Interviewer: The starting design is an antibody Fv against a PTS EIIB type-3 domain-containing protein.

Target: MKKALIMCAAGMSSSLMASKTTKYLNEKGYDIEVEATIAATASNLIKEAKYDLYMISPQAKMYYDKLKVLADGADRPLVMIPPQAYAPIPLGIGKLAKIVVDNIK

Starting design: VH: QITLKESGPTLVKPTQTLTLTCTFSGFSFSTDDVAISWIRQPPGKALEWLASIYSDDTKLNNPSLKSRLTVTKDTSKNQVVLTMTNMDPVDTATYYCARFNTRMKSPNFTIIWGQGTLVTVSS VL: DIQMTQSPSSLSTSVGDRVTITCRASQDIKYDLAWYQQKPGKAPKLLIYAVDVLQSGVASRFSGSGSGTDFTFTISSLQPEDVATYFCQQLGTEVWTFGQGTKLEIK

Here is the predicted structure of the unmutated complex.
Amino acid sequence: MKKALIMCAAGMSSSLMASKTTKYLNEKGYDIEVEATIAATASNLIKEAKYDLYMISPQAKMYYDKLKVLADGADRPLVMIPPQAYAPIPLGIGKLAKIVVDNIK
Amino acid sequence: QITLKESGPTLVKPTQTLTLTCTFSGFSFSTDDVAISWIRQPPGKALEWLASIYSDDTKLNNPSLKSRLTVTKDTSKNQVVLTMTNMDPVDTATYYCARFNTRMKSPNFTIIWGQGTLVTVSS
Amino acid sequence: DIQMTQSPSSLSTSVGDRVTITCRASQDIKYDLAWYQQKPGKAPKLLIYAVDVLQSGVASRFSGSGSGTDFTFTISSLQPEDVATYFCQQLGTEVWTFGQGTKLEIK
């Protein structure tokens, strides 16, 4: 099982995105779990390489430069989630799932 | 069961420093991914977020009050302390502490508030 | 900061009526919107988070909808115990901001 992490500002929509994307990926046969956390507190999770992919929500984009340095140092991919993929509706979930599959190592 | 309780002075004079303590039970900064926020509500007005402190000791302050606020935690005592300098009558409010989870595996955002403590600032 | 504007500021209606309250955000907050109930002398109680997700133990007559900047809170059939102030909160940024509240009363 591989794990991806959404890093967000407040955690509400990211928790919905995480659970719905996990369900979608599992229904498509991927053994991937998506979780969510607050970007402000994510540094240690990245440094310890606890996830196979890190993703930053649109609202947390101010954290990108800092967290990208940490992810590169931990040899883990980190990507921005485009706004079109960050909606807890079928189209948004499908787009986020594709980003996960395309980027997770 | 998670509980939080605010304690401290109920009357403060202008220019004095306010120190409030949030004492909690039912969770721990050492074992849980949580944060405690301080929020105030002036009588008859909207809530205003003041500051948050996270399990990893990350601290966020409202930019409009940043130089006046200090938040610290004592994990062994299950306490968070808010210090606010240079109190003014406009700072009269009910002060709350609240706990929320910061890492989620499912759509399970939760926030639990203390009962609040009224702080009056007057001469 | 993201400004949250509620409408109406107060509302007086009858038991059994449908109640609708709106919030507008000054910027797009996607789905990062919560609704609270606050009774006099009490702490706020979270009813709904992420626009439309009811907290455990919250009655099904409460609902939410919207996205982006325009959000609606609804009580399908007002009950006597629903007399309170209701307000929204945005959590789309690290600086939490709250609507000014809607005081709900029964005629």

How does it sit?

Designer: All structures and outcomes here are computed predictions, plausible but unmeasured. H: and L: mark the binder's heavy and light chains, target residues have no prefix, and numbering runs sequentially along each chain.

The third heavy-chain loop lies along the target strand from E35 to I38, making backbone hydrogen bonds, while the second covers I38, A40 and T41. H:F109 and several light-chain side chains surround the helical residue M12.

Interviewer: Would H:T58→M bind less well than the start?

Designer: Yes, it is predicted to. Threonine rests against A40 and T41, and methionine may be too long there, but this candidate has no reliable pose to confirm that.

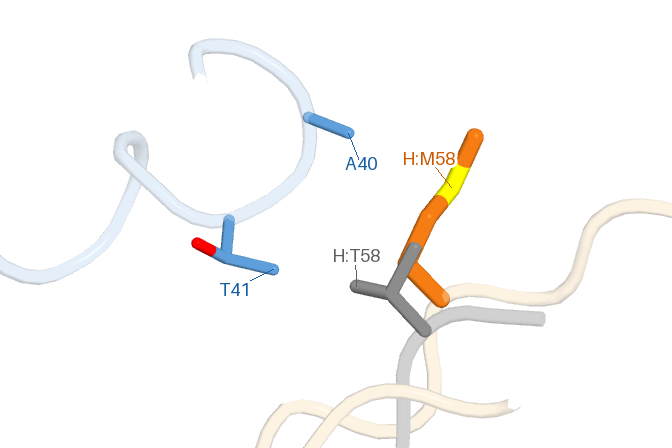
H:T58→M beside A40 and T41, with the old side chain gray, the new orange and target residues blue. Here and below, any dashes link polar atoms that lie close in one sampled model; some don't hold up in repeat predictions, and the text doesn't count them.

Interviewer: What does H:D56→T do to the interaction?

Designer: Nothing notable is predicted. Either residue leans on T41, so the charge seems dispensable. Aspartate stays.

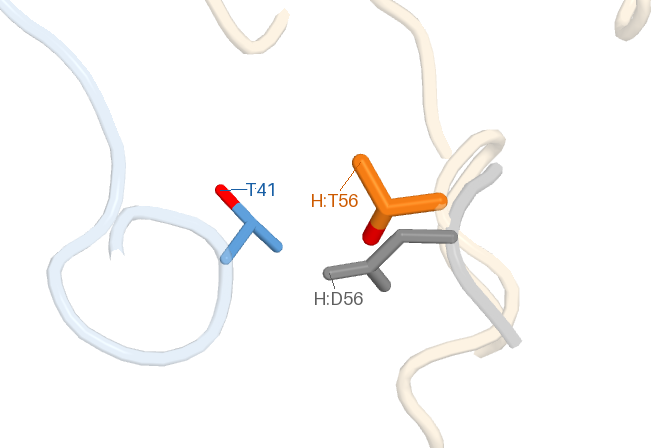
H:D56→T beside T41.

Interviewer: With L:D32→E, does the binder hold on differently?

Designer: Not really, as modelled. Both acids hydrogen-bond to the backbone and side chain of S13. Glutamate's extra packing there brings no clear benefit, so the start remains the current lead.

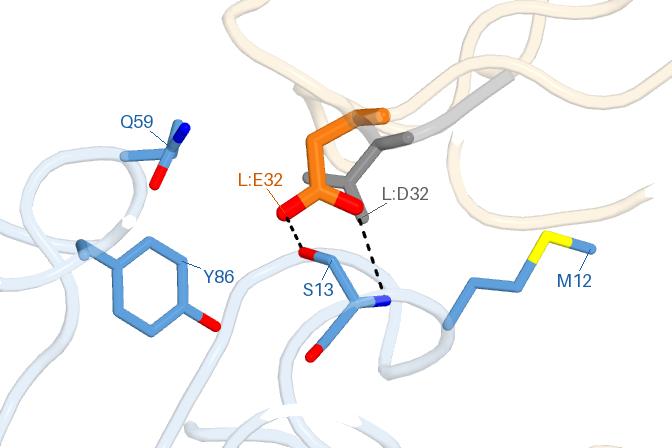
L:D32→E with M12, S13, Q59 and Y86.

Interviewer: Does H:M104→F make a stronger or weaker binder?

Designer: Far stronger, by prediction, and it becomes the current lead. Methionine touches S15 and pairs its backbone with A36. Phenylalanine keeps both contacts and also packs against G11 and A36. Such small residues probably leave a surface that suits a flat ring.

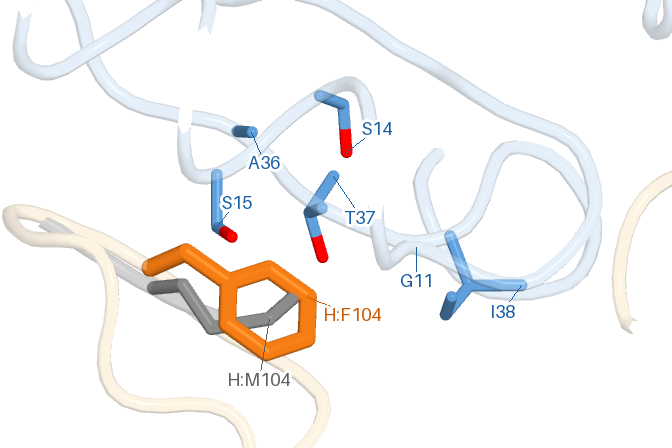
H:M104→F with G11, S15 and A36.

Interviewer: I only have budget for improvements. Does H:S55→N qualify?

Designer: It doesn't; predicted binding is flat. Neither residue makes lasting contact with the target, and the mutation is set aside.

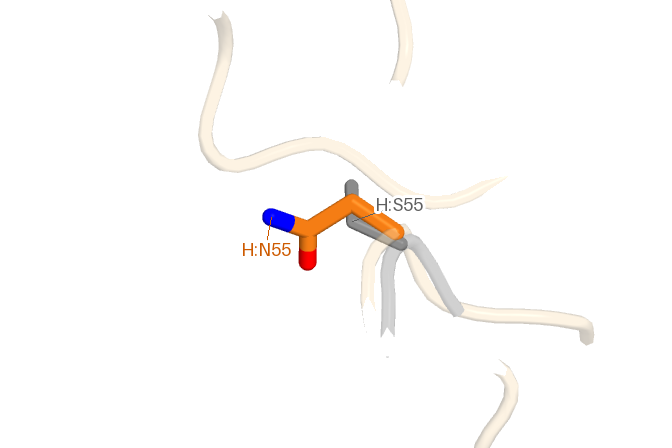
H:S55→N, with no target residue close enough to draw.

Interviewer: Say we introduce L:L91→G. Gain, loss or no real change?

Designer: A predicted gain, and it joins the current lead. Leucine packs against A10 and M12, which glycine only grazes. Elsewhere, L:A50 loses its packing on L16, while L:K30 gains a hydrogen bond to the P83 backbone and contact with Y86. Removing bulk may let the light chain settle differently.

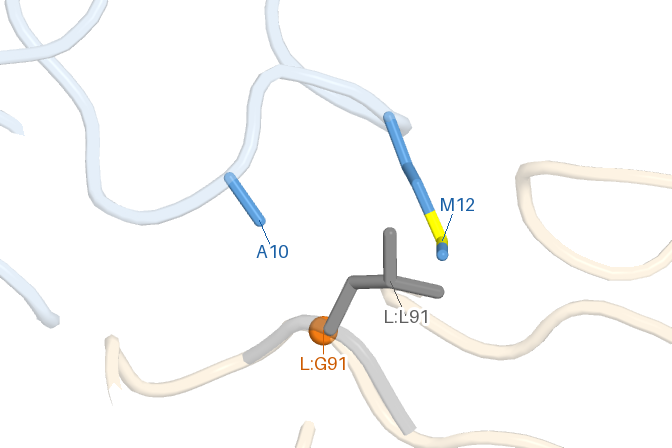
L:L91→G beside A10 and M12.

Interviewer: Would H:T102→V, H:R103→H, L:K30→G and L:D32→E together bind less well than the current lead?

Designer: Yes, in the prediction. H:V102 adds a backbone bond to I38, but H:H103 trades arginine's salt bridge with E35 for a hydrogen bond and loses packing on T37 and L45. L:G30 gives up P83 and Y86, and L:E32 lacks aspartate's bond to Q59. No single mutation can be blamed.

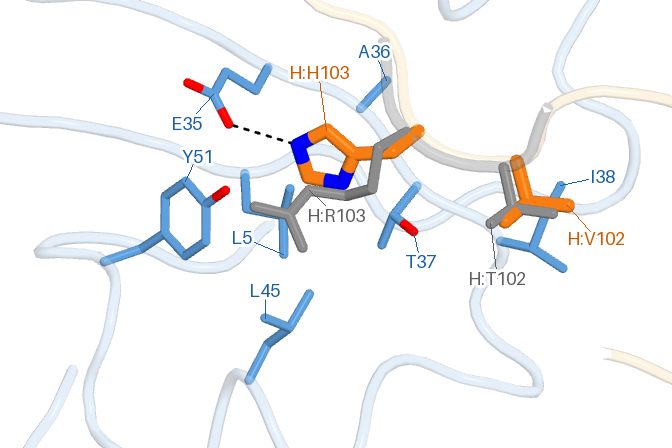
H:R103→H and H:T102→V with E35, T37, I38, L45 and Y51.

Interviewer: How does H:D33→Y affect the interaction?

Designer: It is expected to hold about the same. Neither residue steadily engages the target, and although H:L60 gains contact with A40, the current lead stands.

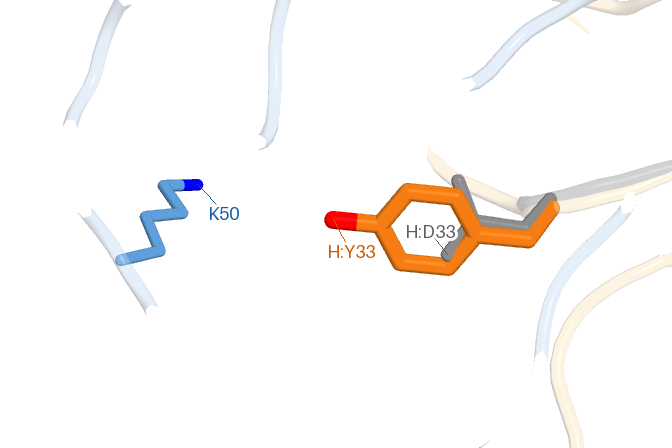
H:D33→Y with K50.

Interviewer: Swap in H:R103→Y, H:F104→N, H:K105→N and L:Q89→F. Does the hold change?

Designer: Yes, the predicted hold is far weaker. This removes the ring at H:104 and both positive partners of E35, and adds bulk near M12. With no dependable pose, those are only possible causes.

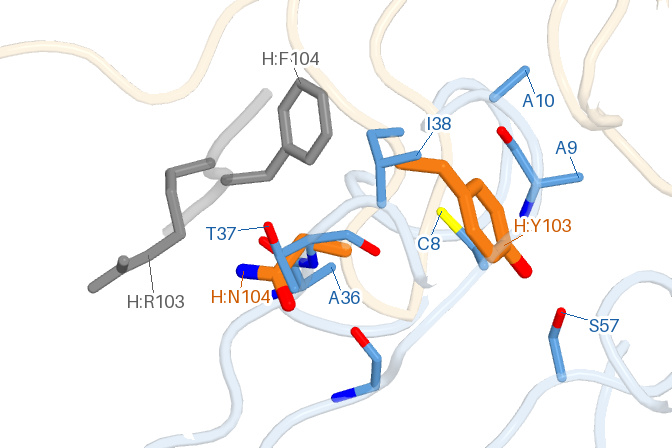
H:R103→Y and H:F104→N, overlaid on the earlier pose, with A36, T37 and I38.

Interviewer: Would you call H:F104→L stronger or weaker?

Designer: Much weaker, as computed. Leucine reaches the same G11, S15 and A36, but H:D56 loses a hydrogen bond to T41, and L:K30 releases P83 and Y86. Perhaps the ring's shape helps seat the whole binder.

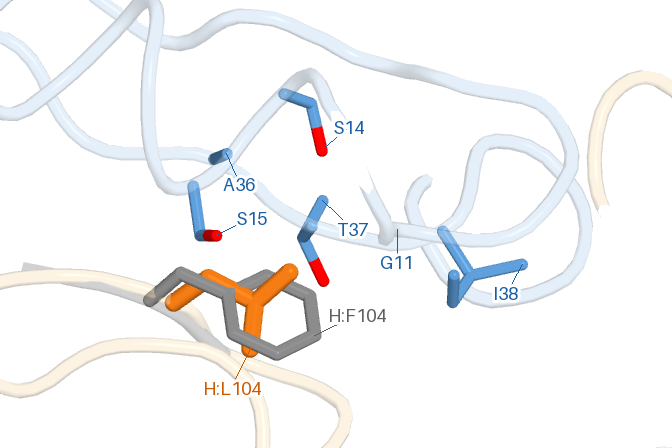
H:F104→L with G11, S15 and A36.

Interviewer: Does combining H:P107→E, L:Y31→G, L:A34→V and L:A50→Q earn a place in my budget?

Designer: No, predicted binding falls sharply. Proline's packing on L16 and S19 disappears, as does tyrosine's on A87 and P88, along with polar contacts elsewhere. L:V34 still meets M12 and L:Q50 rests on L16, apparently without compensating. The individual effects can't be separated.

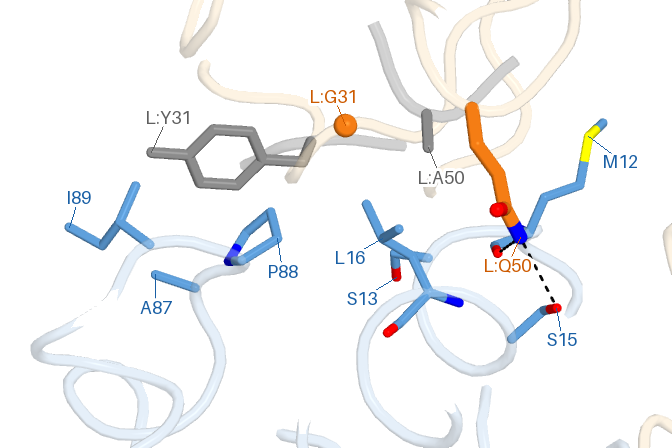
L:A50→Q and L:Y31→G with M12, L16, A87 and P88.

Interviewer: Is going back with H:F104→M a gain, a loss or neither?

Designer: A large predicted loss. Methionine here touches the same residues as phenylalanine, so its partners alone don't explain it. As with leucine, the H:D56 bond and L:K30 contacts go, suggesting that a hydrophobic side chain also needs the ring's shape.

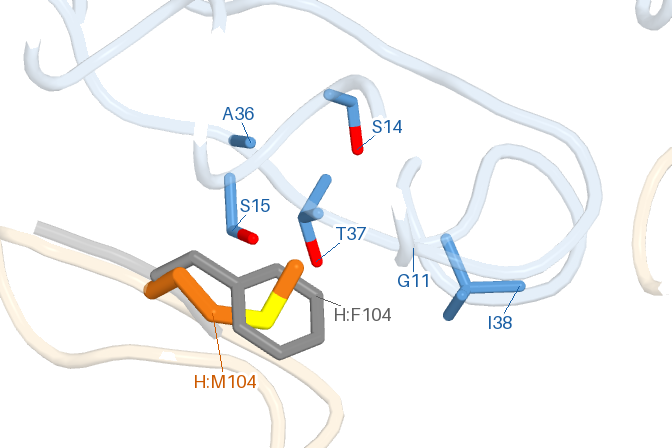
H:F104→M with G11, S15 and A36.

Interviewer: Would a candidate with H:Y54→H, H:R103→M, L:E94→F and L:W96→R bind less well?

Designer: Yes, far less well by prediction. It replaces the tyrosine covering I38 and T41, the arginine pairing with E35 and the glutamate bonding to Y63, and puts a charge near A10. Its placement is too uncertain to say which matters.

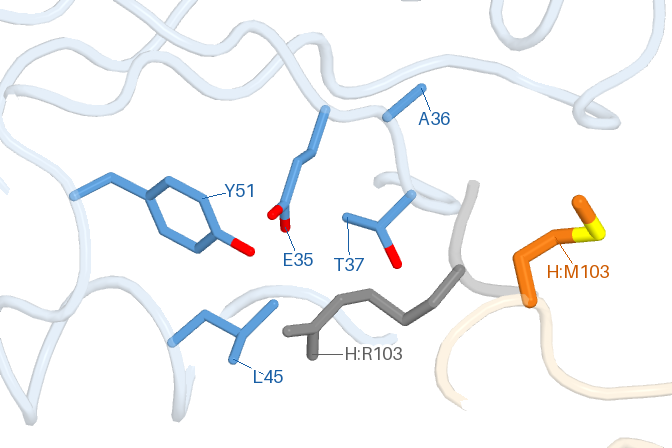
H:R103→M, overlaid on the earlier pose, with E35, T37, L45 and Y51.

Interviewer: What do H:S55→N, H:L60→R, H:R103→H and H:N108→D do together?

Designer: They tighten the modelled interaction, and all four enter the current lead. H:R60 hydrogen-bonds to Y63, which leucine only brushed. H:H103 gives up the salt bridge and L45 contact but hydrogen-bonds to E35, T37 and Y51. H:N55 stays off the target, H:D108 skims S15 as asparagine did, and H:T102 gains a backbone bond to I38. The new polar contacts may help, but the credit belongs to the set.

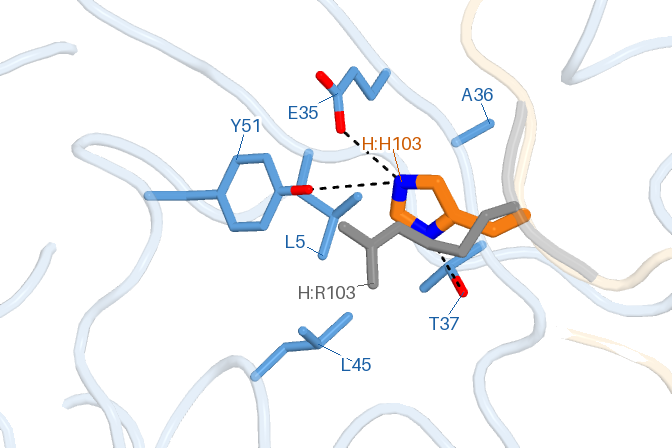
H:R103→H with E35, T37, L45 and Y51.

Interviewer: Does it hold on any differently with L:E94→M?

Designer: Yes, it is expected to hold less well. Glutamate packs against Y63 and hydrogen-bonds to it, whereas methionine lies against A9. The tyrosine's hydroxyl probably favors a polar partner.

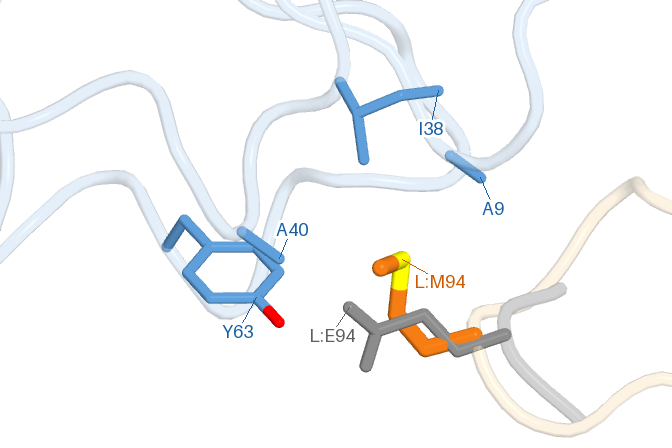
L:E94→M with A9 and Y63.

Interviewer: Stronger or weaker with H:K105→S?

Designer: Weaker, in the prediction. Both residues touch E35, so the contacts don't settle why. Lysine's positive charge may suit the acidic patch of E33 and E35.

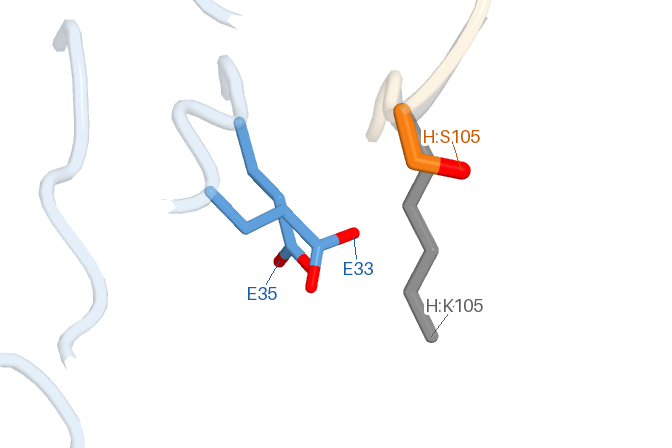
H:K105→S beside E33 and E35.

Interviewer: Do H:Y54→K, L:L33→D, L:A34→S and L:A50→Y together qualify for the budget?

Designer: They don't; computed binding drops steeply. The ring over I38 and T41 goes, and the surroundings of M12 become more polar and perhaps crowded. Any of that could hurt, but no trustworthy pose emerges.

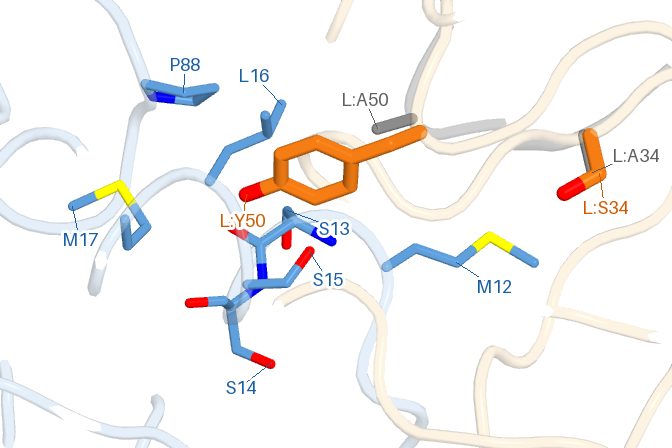
L:A50→Y and L:A34→S, overlaid on the earlier pose, with M12, S13 and L16.

Interviewer: Which candidate ranks highest overall?

Designer: The one carrying H:M104→F, L:L91→G, H:S55→N, H:L60→R, H:R103→H and H:N108→D. It is predicted to bind far better than the start, with a confidently modelled interface.

Its sequence: VH: QITLKESGPTLVKPTQTLTLTCTFSGFSFSTDDVAISWIRQPPGKALEWLASIYNDDTKRNNPSLKSRLTVTKDTSKNQVVLTMTNMDPVDTATYYCARFNTHFKSPDFTIIWGQGTLVTVSS VL: DIQMTQSPSSLSTSVGDRVTITCRASQDIKYDLAWYQQKPGKAPKLLIYAVDVLQSGVASRFSGSGSGTDFTFTISSLQPEDVATYFCQQGGTEVWTFGQGTKLEIK

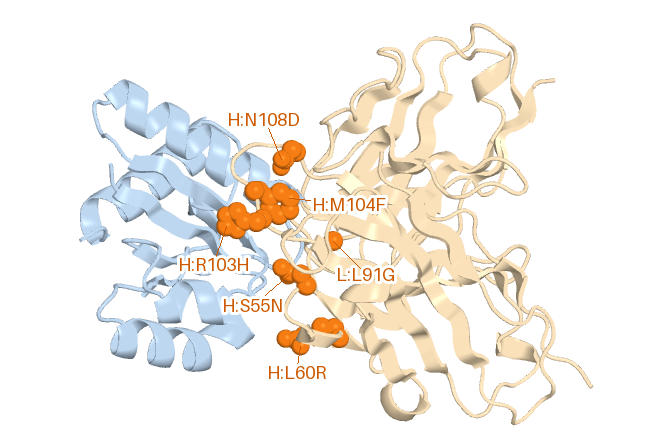
The final complex, with the target pale blue, the binder pale orange and side chains that differ from the start as orange spheres.

Interviewer: What does this target want from a binder?

Designer: The predictions most clearly favor phenylalanine at H:104, against G11, S15 and A36, in a loop whose backbone bonds to the target strand. Single mutations also support glycine at L:91, lysine at H:105 beside E35, glutamate at L:94 facing Y63, and compact threonine at H:58. Either acid serves at L:32, opposite S13.

Grouped mutations suggest, less firmly, hydrogen-bonding side chains at H:60 and H:103, tyrosines at H:54 and L:31, proline at H:107, and small nonpolar residues at L:34 and L:50 around M12. The predictions argue against leucine or methionine at H:104, stripping E35 or Y63 of polar partners, and removing several packing side chains at once.